# A nanobody against a CARD domain-containing protein

Our target is a CARD domain-containing protein from Theria, possibly a single domain of it: MAAPSAGSQSALQPKEQMAADRGRRMLRGCGMHPDHQEALKKNRVVLAKELLLSELLEHLLERDIITLEMREHIQAKTGSFGQNVELLNLLPKRGPQAFDAFCEALHA

Here is the starting nanobody, numbered sequentially along its chain: QLQLVESGGGLVQAGGSLRLSCTASGSTISMGWFRQGPGKEREFVAVIYGEEGITYYVDSVKGRFTISRDNAKNTLYLQMNSLKSEDTAVYYCAASRNLRISYPYWGKGTRVTVSS

Predicted complex (target, then binder):
């Protein structure tokens, strides 16, 4: 599941307060919005082929979307395609702000 | 050499709508809109990556402008709603053949004037 130091900060959903009460499984806030997941899915092939990760990963680290450990795991994959696929598999698990942060990082 | 041709600019009243188009002579990975207002530096407006759904907008146009593309026609669109006088500018289409933020290909621009 998502890493302990999940995601960047934004307006908190009420569920963080309630998570202590229900306190068990999928505990890191809401996942990625279905529309954003669909956008990643529809663009998966072009993203896997074309993403340039060096600057992009640093932007995601800065915003706490990924951890240093996650960056190491991504960078351990063979070839840029494999590294890009690993990131694309990870992003939907990194909370509701991951998509916007990814888009900002692409722009930067 | 990739060529980009904008169209759809014109004069419109504040609160009105306008749709810009940009036709590319070949395939692109990212396309975007920039604008340059009178006496101002060129500024980013919106970008779309790939086929659909991965977009980014400058804050001043969020909720009012929608970027989209039709890859079968190699055409980029900018739907501009709720136009304001500060949207007056020459709008430029830009493109790249990768996901880089730098855009080596630019159109000549289309003028949008928003009257109050």
């Amino acid at each position: 599941m998502a890493a302990p130091s999940a995601g960047s900060q934004s307006a908190l959903q009420p569920k963080e307060q309630m998570a202590a009460d229900r306190g068990r499984r999928m505990l890191r806030g809401c996942g990625m919005h279905p529309d954003h997941q669909e956008a990643l899915k529809k663009n998966r092939v072009v993203l896997a082929k074309e993403l340039l990760l060096s600057e992009l990963l640093e932007h995601l680290l800065e915003r706490d979307i990924i951890t240093l450990e996650m960056r190491e795991h991504i960078q351990a994959k063979t070839g840029s395609f494999g590294q890009n696929v690993e990131l694309l598999n990870l992003l939907p698990k990194r909370g509701p702000q991951a998509f916007d942060a990814f888009c900002e990082a692409l722009h930067a | 050499q990739l060529q980009l041709v904008e169209s759809g600019g014109g004069l419109v009243q504040a609160g009105g709508s306008l749709r810009l188009s940009c036709t590319a002579s070949g395939s692109t990975i990212s396309m975007g809109w920039f604008r340059q207002g009178p006496g101002k530096e060129r500024e980013f407006v919106a970008v779309i990556y790939g086929e659909e759904g991965i977009t980014y907008y400058v804050d001043s146009v969020k909720g009012r402008f929608t970027i989209s593309r039709d890859n079968a026609k190699n055409t980029l669109y900018l739907q501009m709603n709720s136009l304001k006088s500060e949207d007056t500018a020459v709008y430029y289409c830009a493109a790249s053949r990768n996901l880089r933020i730098s855009y080596p290909y630019w159109g000549k621009g289309t003028r949008v004037t928003v009257s109050s």

All the structures and binding effects that follow are computed predictions, not measurements.

## The binder's loops and the target's helices

We begin with asparagine in place of Gly50 and serine in place of Thr55 on the binder. Predicted affinity is lower. In the parent, our best design so far, Gly50 grazes target Asn43 and Thr55 grazes target Cys103. The mutant cannot be placed reliably, so contacts offer no explanation, and we keep the parent.

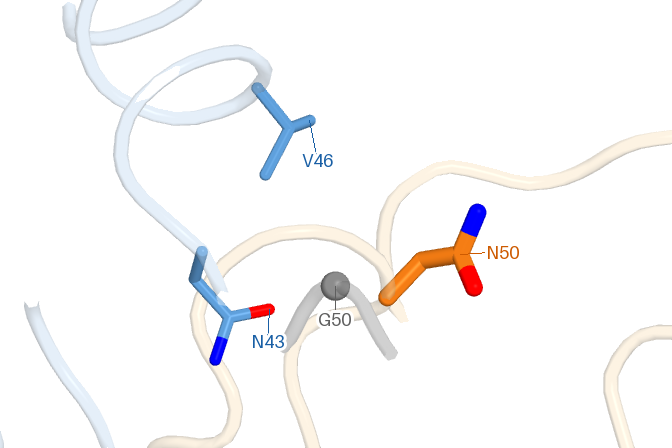
Asparagine in place of Gly50, overlaid on the parent's pose, with the old residue gray, the new one orange, and target Asn43 and Val46 blue. In every panel, a dashed line is a polar contact in that particular model; the text follows the consensus of the predictions, so the two can differ.

Next comes arginine in place of Tyr56, which is disfavored by the calculation. The tyrosine lies against target Glu104 and His107. You might expect arginine to pair with that glutamate, but no dependable pose emerges. Perhaps the flat ring matters more than a complementary charge.

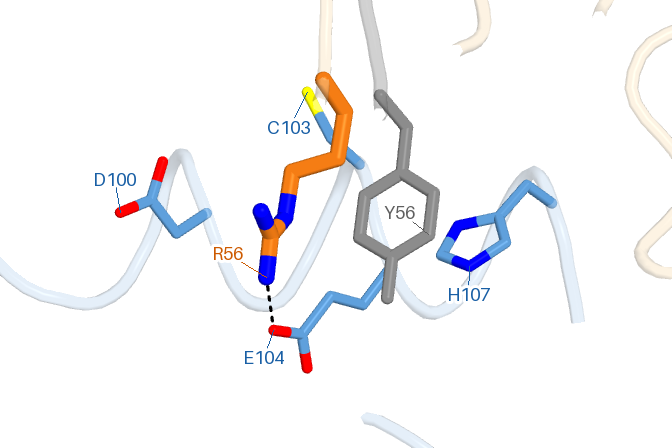
Arginine in place of Tyr56, with target Asp100, Cys103, Glu104 and His107.

Now take lysine in place of Ile29 and arginine in place of Leu99. The pair is predicted to be deleterious. Ile29 rests on target Val46, and Leu99 on target Leu47, Glu50 and Leu51. The mutant's placement is uncertain, but charges plausibly suit this largely nonpolar surface poorly.

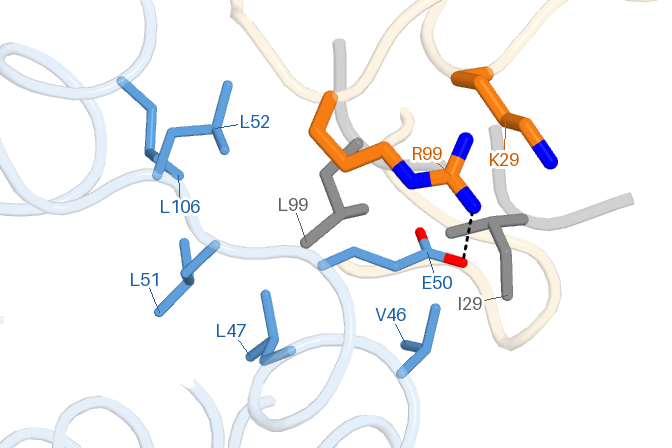
Lysine in place of Ile29 and arginine in place of Leu99, with target Val46, Leu47, Glu50 and Leu51.

With serine in place of Ile101, predicted affinity is much higher. Isoleucine leans on target His107 and Ala108, whereas serine makes no lasting contact, and binder Ile29 now reaches target Glu50. The branched side chain may have hindered the seating of the binder. This mutant becomes the parent.

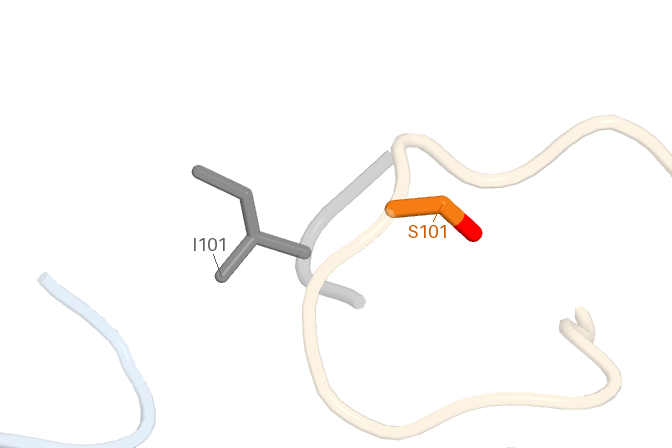
Serine in place of Ile101, with the earlier binder overlaid on the new pose.

Glycine in place of Glu52 is favored by the calculation. The salt bridge to target Lys42 goes, while the backbone hydrogen bond to target Asn43 stays. Binder Glu51 now meets that lysine, although Ile29 leaves target Glu50 and Tyr49 loses its bond to the backbone of target His107. Glycine's flexibility may let the loop settle more comfortably, and we carry it forward.

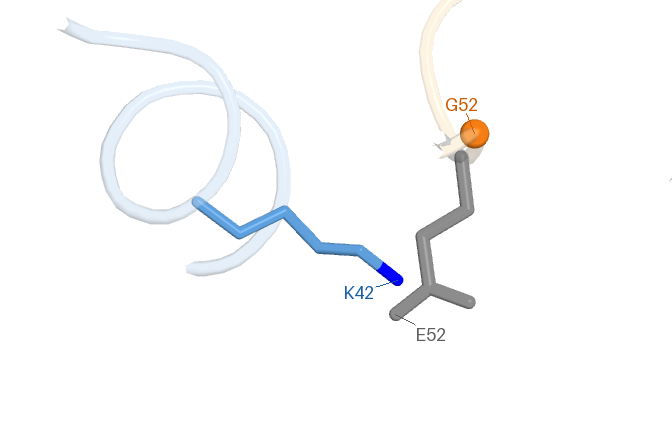
Glycine in place of Glu52, with target Lys42.

## Around target Leu106 and Asn43

Consider phenylalanine in place of Tyr49 with glycine in place of Leu99. Predicted affinity is much lower. The ring at 49 keeps target Leu106 and adds target Val46 and Leu47, and other contacts appear elsewhere. But where leucine nestles among target Leu47, Glu50, Leu51 and Leu106, glycine only skims the surface, possibly leaving a hydrophobic gap.

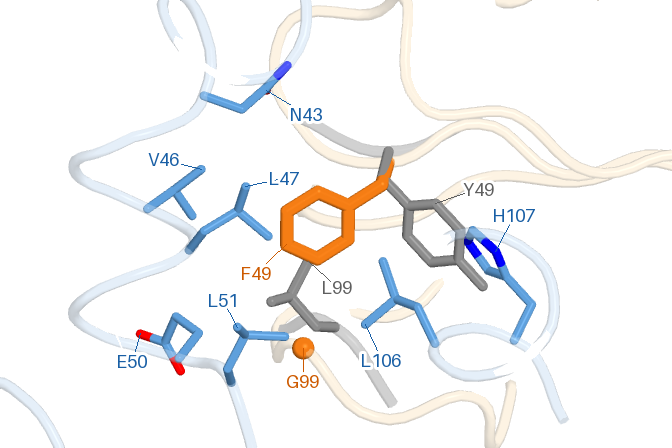
Phenylalanine in place of Tyr49 and glycine in place of Leu99, with target Val46, Leu47, Glu50, Leu51 and Leu106.

Histidine in place of Glu51, together with phenylalanine in place of Arg100, is strongly disfavored by the calculation. Histidine preserves the contact with target Lys42 and the backbone bond to target Asn43. Phenylalanine touches target Leu52, as arginine does, and adds target Leu51 and Leu106. These contacts don't account for the loss.

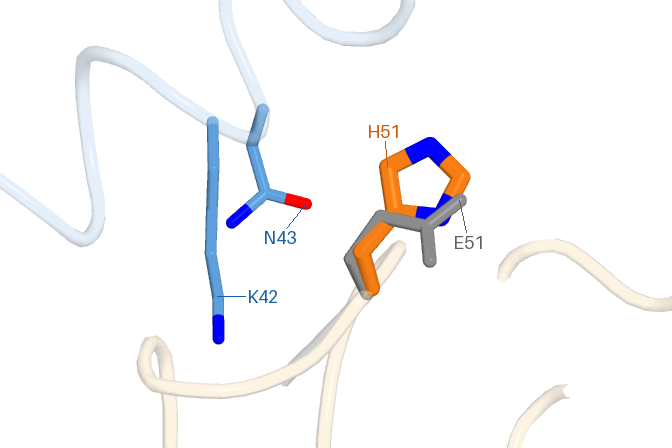
Histidine in place of Glu51, with target Lys42 and Asn43.

What about leucine in place of Tyr56? It is predicted to be deleterious. Leucine still meets target Glu104 and His107, and binder Ile29 picks up target Glu50. Taken with the arginine result, this suggests that an aromatic ring fits here better.

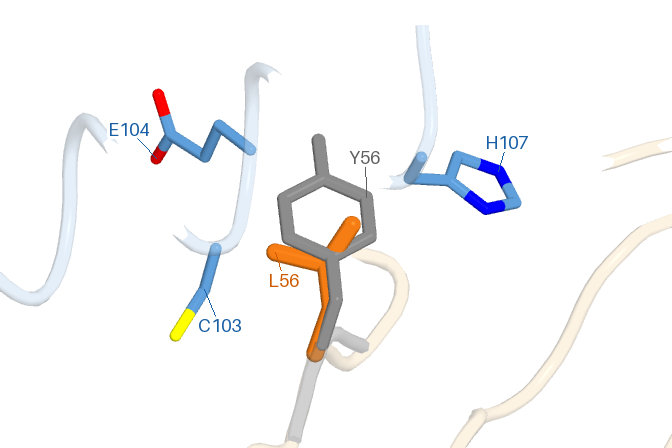
Leucine in place of Tyr56, with target Cys103, Glu104 and His107.

With valine in place of Gly53 and glutamate in place of Tyr103, predicted affinity is far lower. Gly53 brushes target Ala39 and Phe99, while Tyr103 has no consistent partner. Valine might crowd the loop, but without a reliable pose or single mutants we cannot assign the cause.

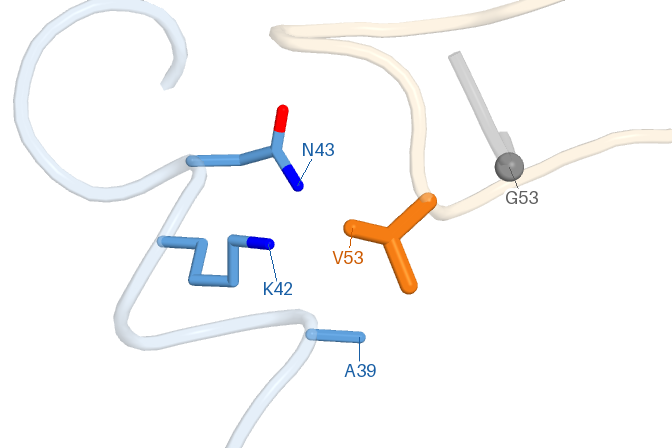
Valine in place of Gly53, with target Ala39, Lys42 and Asn43.

The next mutant has tyrosine in place of Gly50 and glutamate in place of Thr55, and the calculation strongly disfavors it. Where glycine grazes target Asn43, tyrosine reaches target Val46, and binder Glu51 gains a backbone bond to target Lys42. Position 55 still hardly meets target Cys103. The contacts leave this result unexplained.

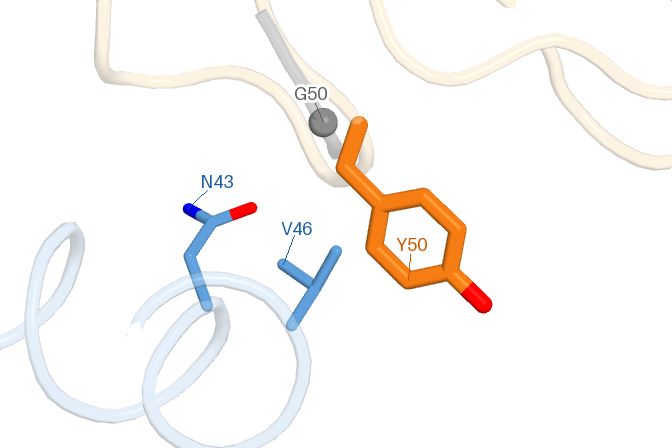
Tyrosine in place of Gly50, with target Asn43 and Val46.

## The target helix from Lys42 to Glu50

Now we put threonine in place of Ser30 and histidine in place of Asn98. The pair is predicted to be beneficial. Neither residue at 30 holds a target contact. Asparagine only brushes target Glu50, whereas histidine hydrogen-bonds to it, as does the backbone of binder Leu99. Supplying donors to that glutamate is a plausible reason, though neither mutation is tested alone. Both enter the parent.

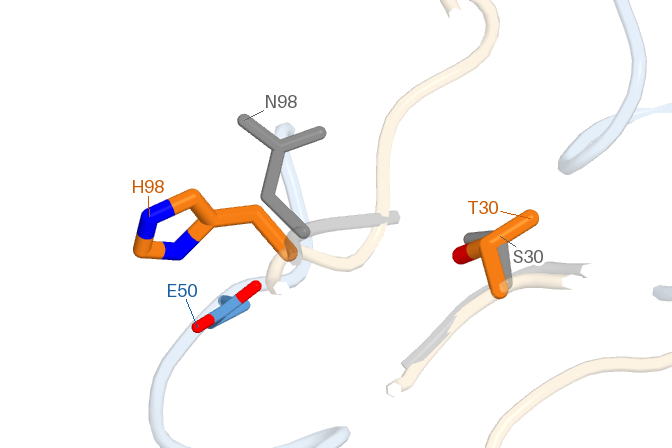
Histidine in place of Asn98 and threonine in place of Ser30, with target Glu50.

Tyrosine in place of Ile29 gives lower predicted affinity. It keeps target Val46 and adds a hydrogen bond to target Asn43. However, binder His98 loses its bond to target Glu50, Ile54 leaves target Leu47, and Ser101 loses a bond that it makes in this parent to the backbone of target His107. The larger ring may nudge the binder out of position.

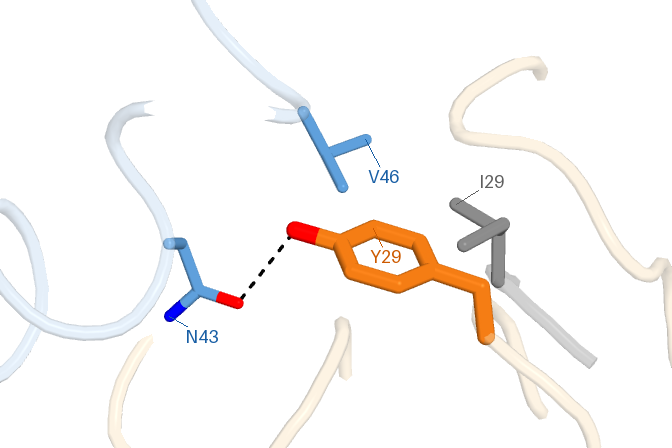
Tyrosine in place of Ile29, with target Asn43 and Val46.

Phenylalanine in place of Glu51 is predicted to be neutral. The backbone bond to target Asn43 persists, another forms to target Lys42, and the ring meets target Val46. Binder Ser101 also bonds to the backbone of target Leu106. These additions bring no clear advantage, so Glu51 stays.

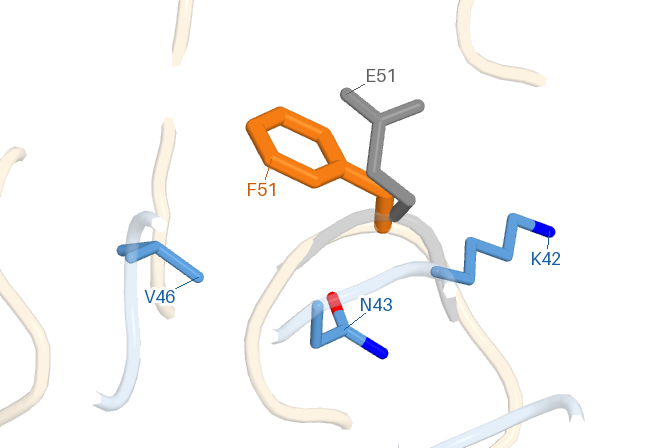
Phenylalanine in place of Glu51, with target Lys42, Asn43 and Val46.

Next door, proline in place of Gly52 is strongly disfavored by the calculation. It retains the backbone bond to target Asn43 and adds contact with target Glu38 and Lys42. Since glycine outperforms both glutamate and proline, backbone freedom seems more valuable here than side-chain contact.

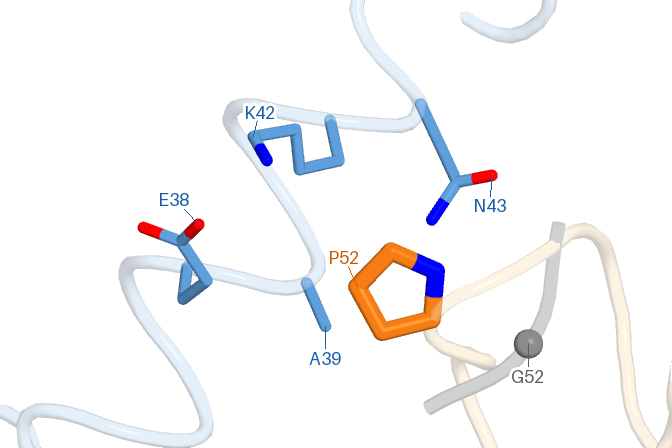
Proline in place of Gly52, with target Glu38, Ala39, Lys42 and Asn43.

## Target Leu47 and its neighbors

Take phenylalanine in place of Ile29 with tryptophan in place of Ile54. Predicted affinity is much lower. Position 29 keeps target Val46 and adds target Asn43, while position 54 extends from target Asn43, Leu47 and Phe99 to Cys103 and Leu106. But the binder shifts: Tyr49 leaves target Leu106, and Gly52 and Ser101 lose their hydrogen bonds. Together, the rings are probably too bulky.

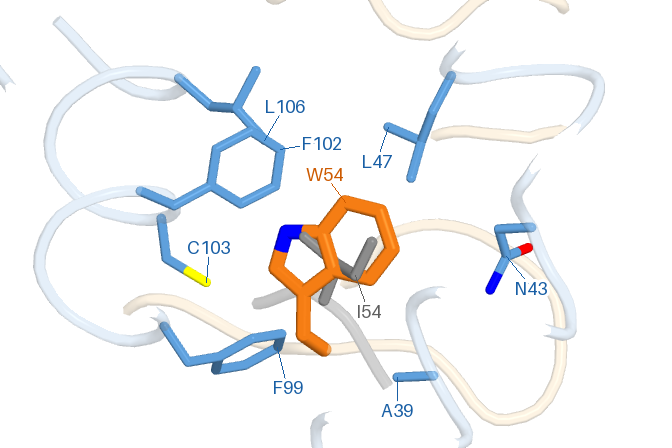
Tryptophan in place of Ile54, with target Asn43, Leu47, Phe99, Cys103 and Leu106.

Leucine in place of Tyr49, with tyrosine in place of His98, is predicted to be strongly deleterious. Position 49 trades target Leu106 for Leu47, and position 98 gives up its hydrogen bond to target Glu50. Binder Phe44 and Ser101 both lose target His107, although binder Val47 now reaches it. Either mutation could be responsible.

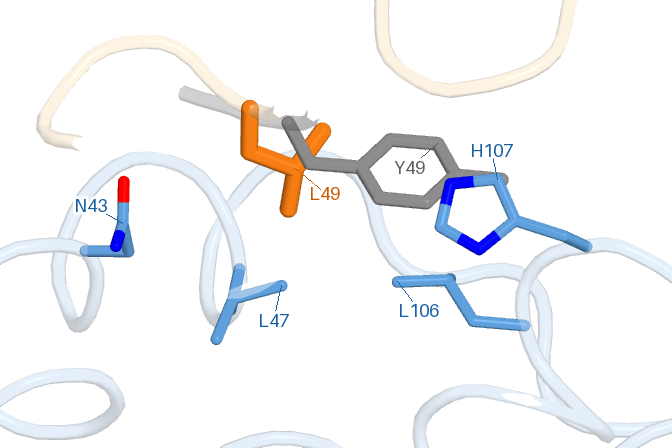
Leucine in place of Tyr49, with target Asn43, Leu47, Leu106 and His107.

With arginine in place of Gly50, predicted affinity is far lower. Arginine, like glycine, only grazes target Asn43, and binder His98 loses its bond to target Glu50. Every mutant replacing this glycine fares worse, suggesting that the loop has little tolerance for a side chain here.

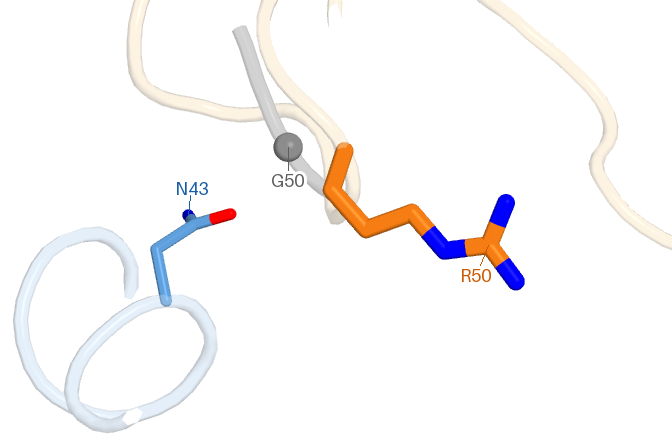
Arginine in place of Gly50, with target Asn43.

Histidine in place of Glu51, this time alone, leaves predicted affinity about the same, and we keep the parent. Histidine retains the backbone bond to target Asn43 and also rests against that residue. This points to phenylalanine at 100 as the likelier problem in the earlier pair, although the parent has since changed.

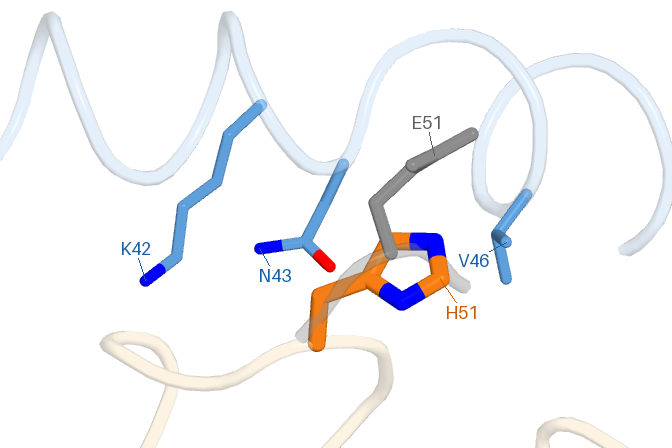
Histidine in place of Glu51, with target Lys42, Asn43 and Val46.

Phenylalanine in place of Tyr49, also alone, is predicted to be neutral and is not carried forward. Either ring lies against target Leu106, so the hydroxyl appears dispensable, and binder Ser101 gains a bond to that leucine's backbone. By similar reasoning, removing Leu99 probably explains the earlier double mutant.

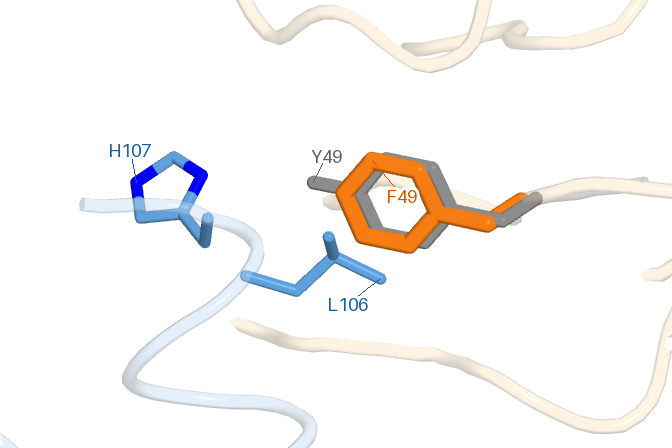
Phenylalanine in place of Tyr49, with target Leu106 and His107.

## The whole interface

The best design in the series has threonine in place of Ser30, glycine in place of Glu52, histidine in place of Asn98 and serine in place of Ile101. Its predicted affinity is much higher than the starting design's, and its interface is modelled with confidence.

Here is its sequence: QLQLVESGGGLVQAGGSLRLSCTASGSTITMGWFRQGPGKEREFVAVIYGEGGITYYVDSVKGRFTISRDNAKNTLYLQMNSLKSEDTAVYYCAASRHLRSSYPYWGKGTRVTVSS

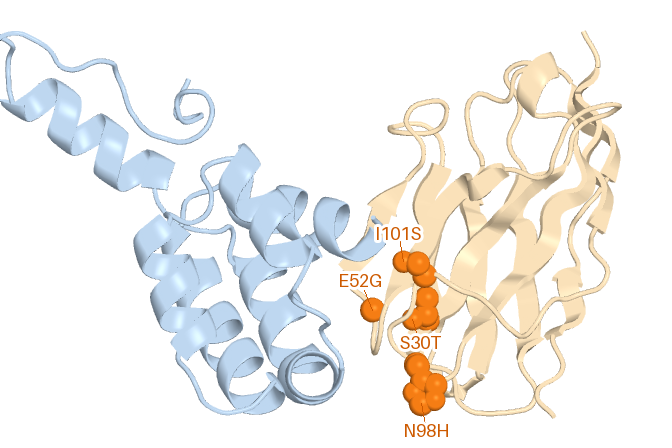
The final complex, with the target pale blue, the binder pale orange, and side chains that differ from the start as orange spheres.

So what does this target want? The predictions favor medium-sized hydrophobic side chains on its nonpolar face: binder Ile29 on target Val46, Ile54 on target Leu47 and Phe99, and Leu99 among target Leu47, Leu51 and Leu106. They favor aromatic rings alongside, with tyrosine or phenylalanine at 49 against target Leu106, and Tyr56 against target Glu104 and His107. Binder Phe44 also meets that histidine.

For polar contacts, the favored design surrounds target Glu50 with hydrogen bonds from binder His98 and the Leu99 backbone, plus a salt bridge from Arg100. It holds target Asn43 through the backbone at 51 and 52, and the side chain at 51 can vary. The calculations prefer glycine at binder positions 50 and 52, possibly also at 53, and a small serine at 101.

They argue against charging positions 29 and 99 together, stripping away Leu99, stiffening the glycine-rich loop, or loading 29 and 54 with large rings. On this surface, extra contacts alone do not promise higher predicted affinity.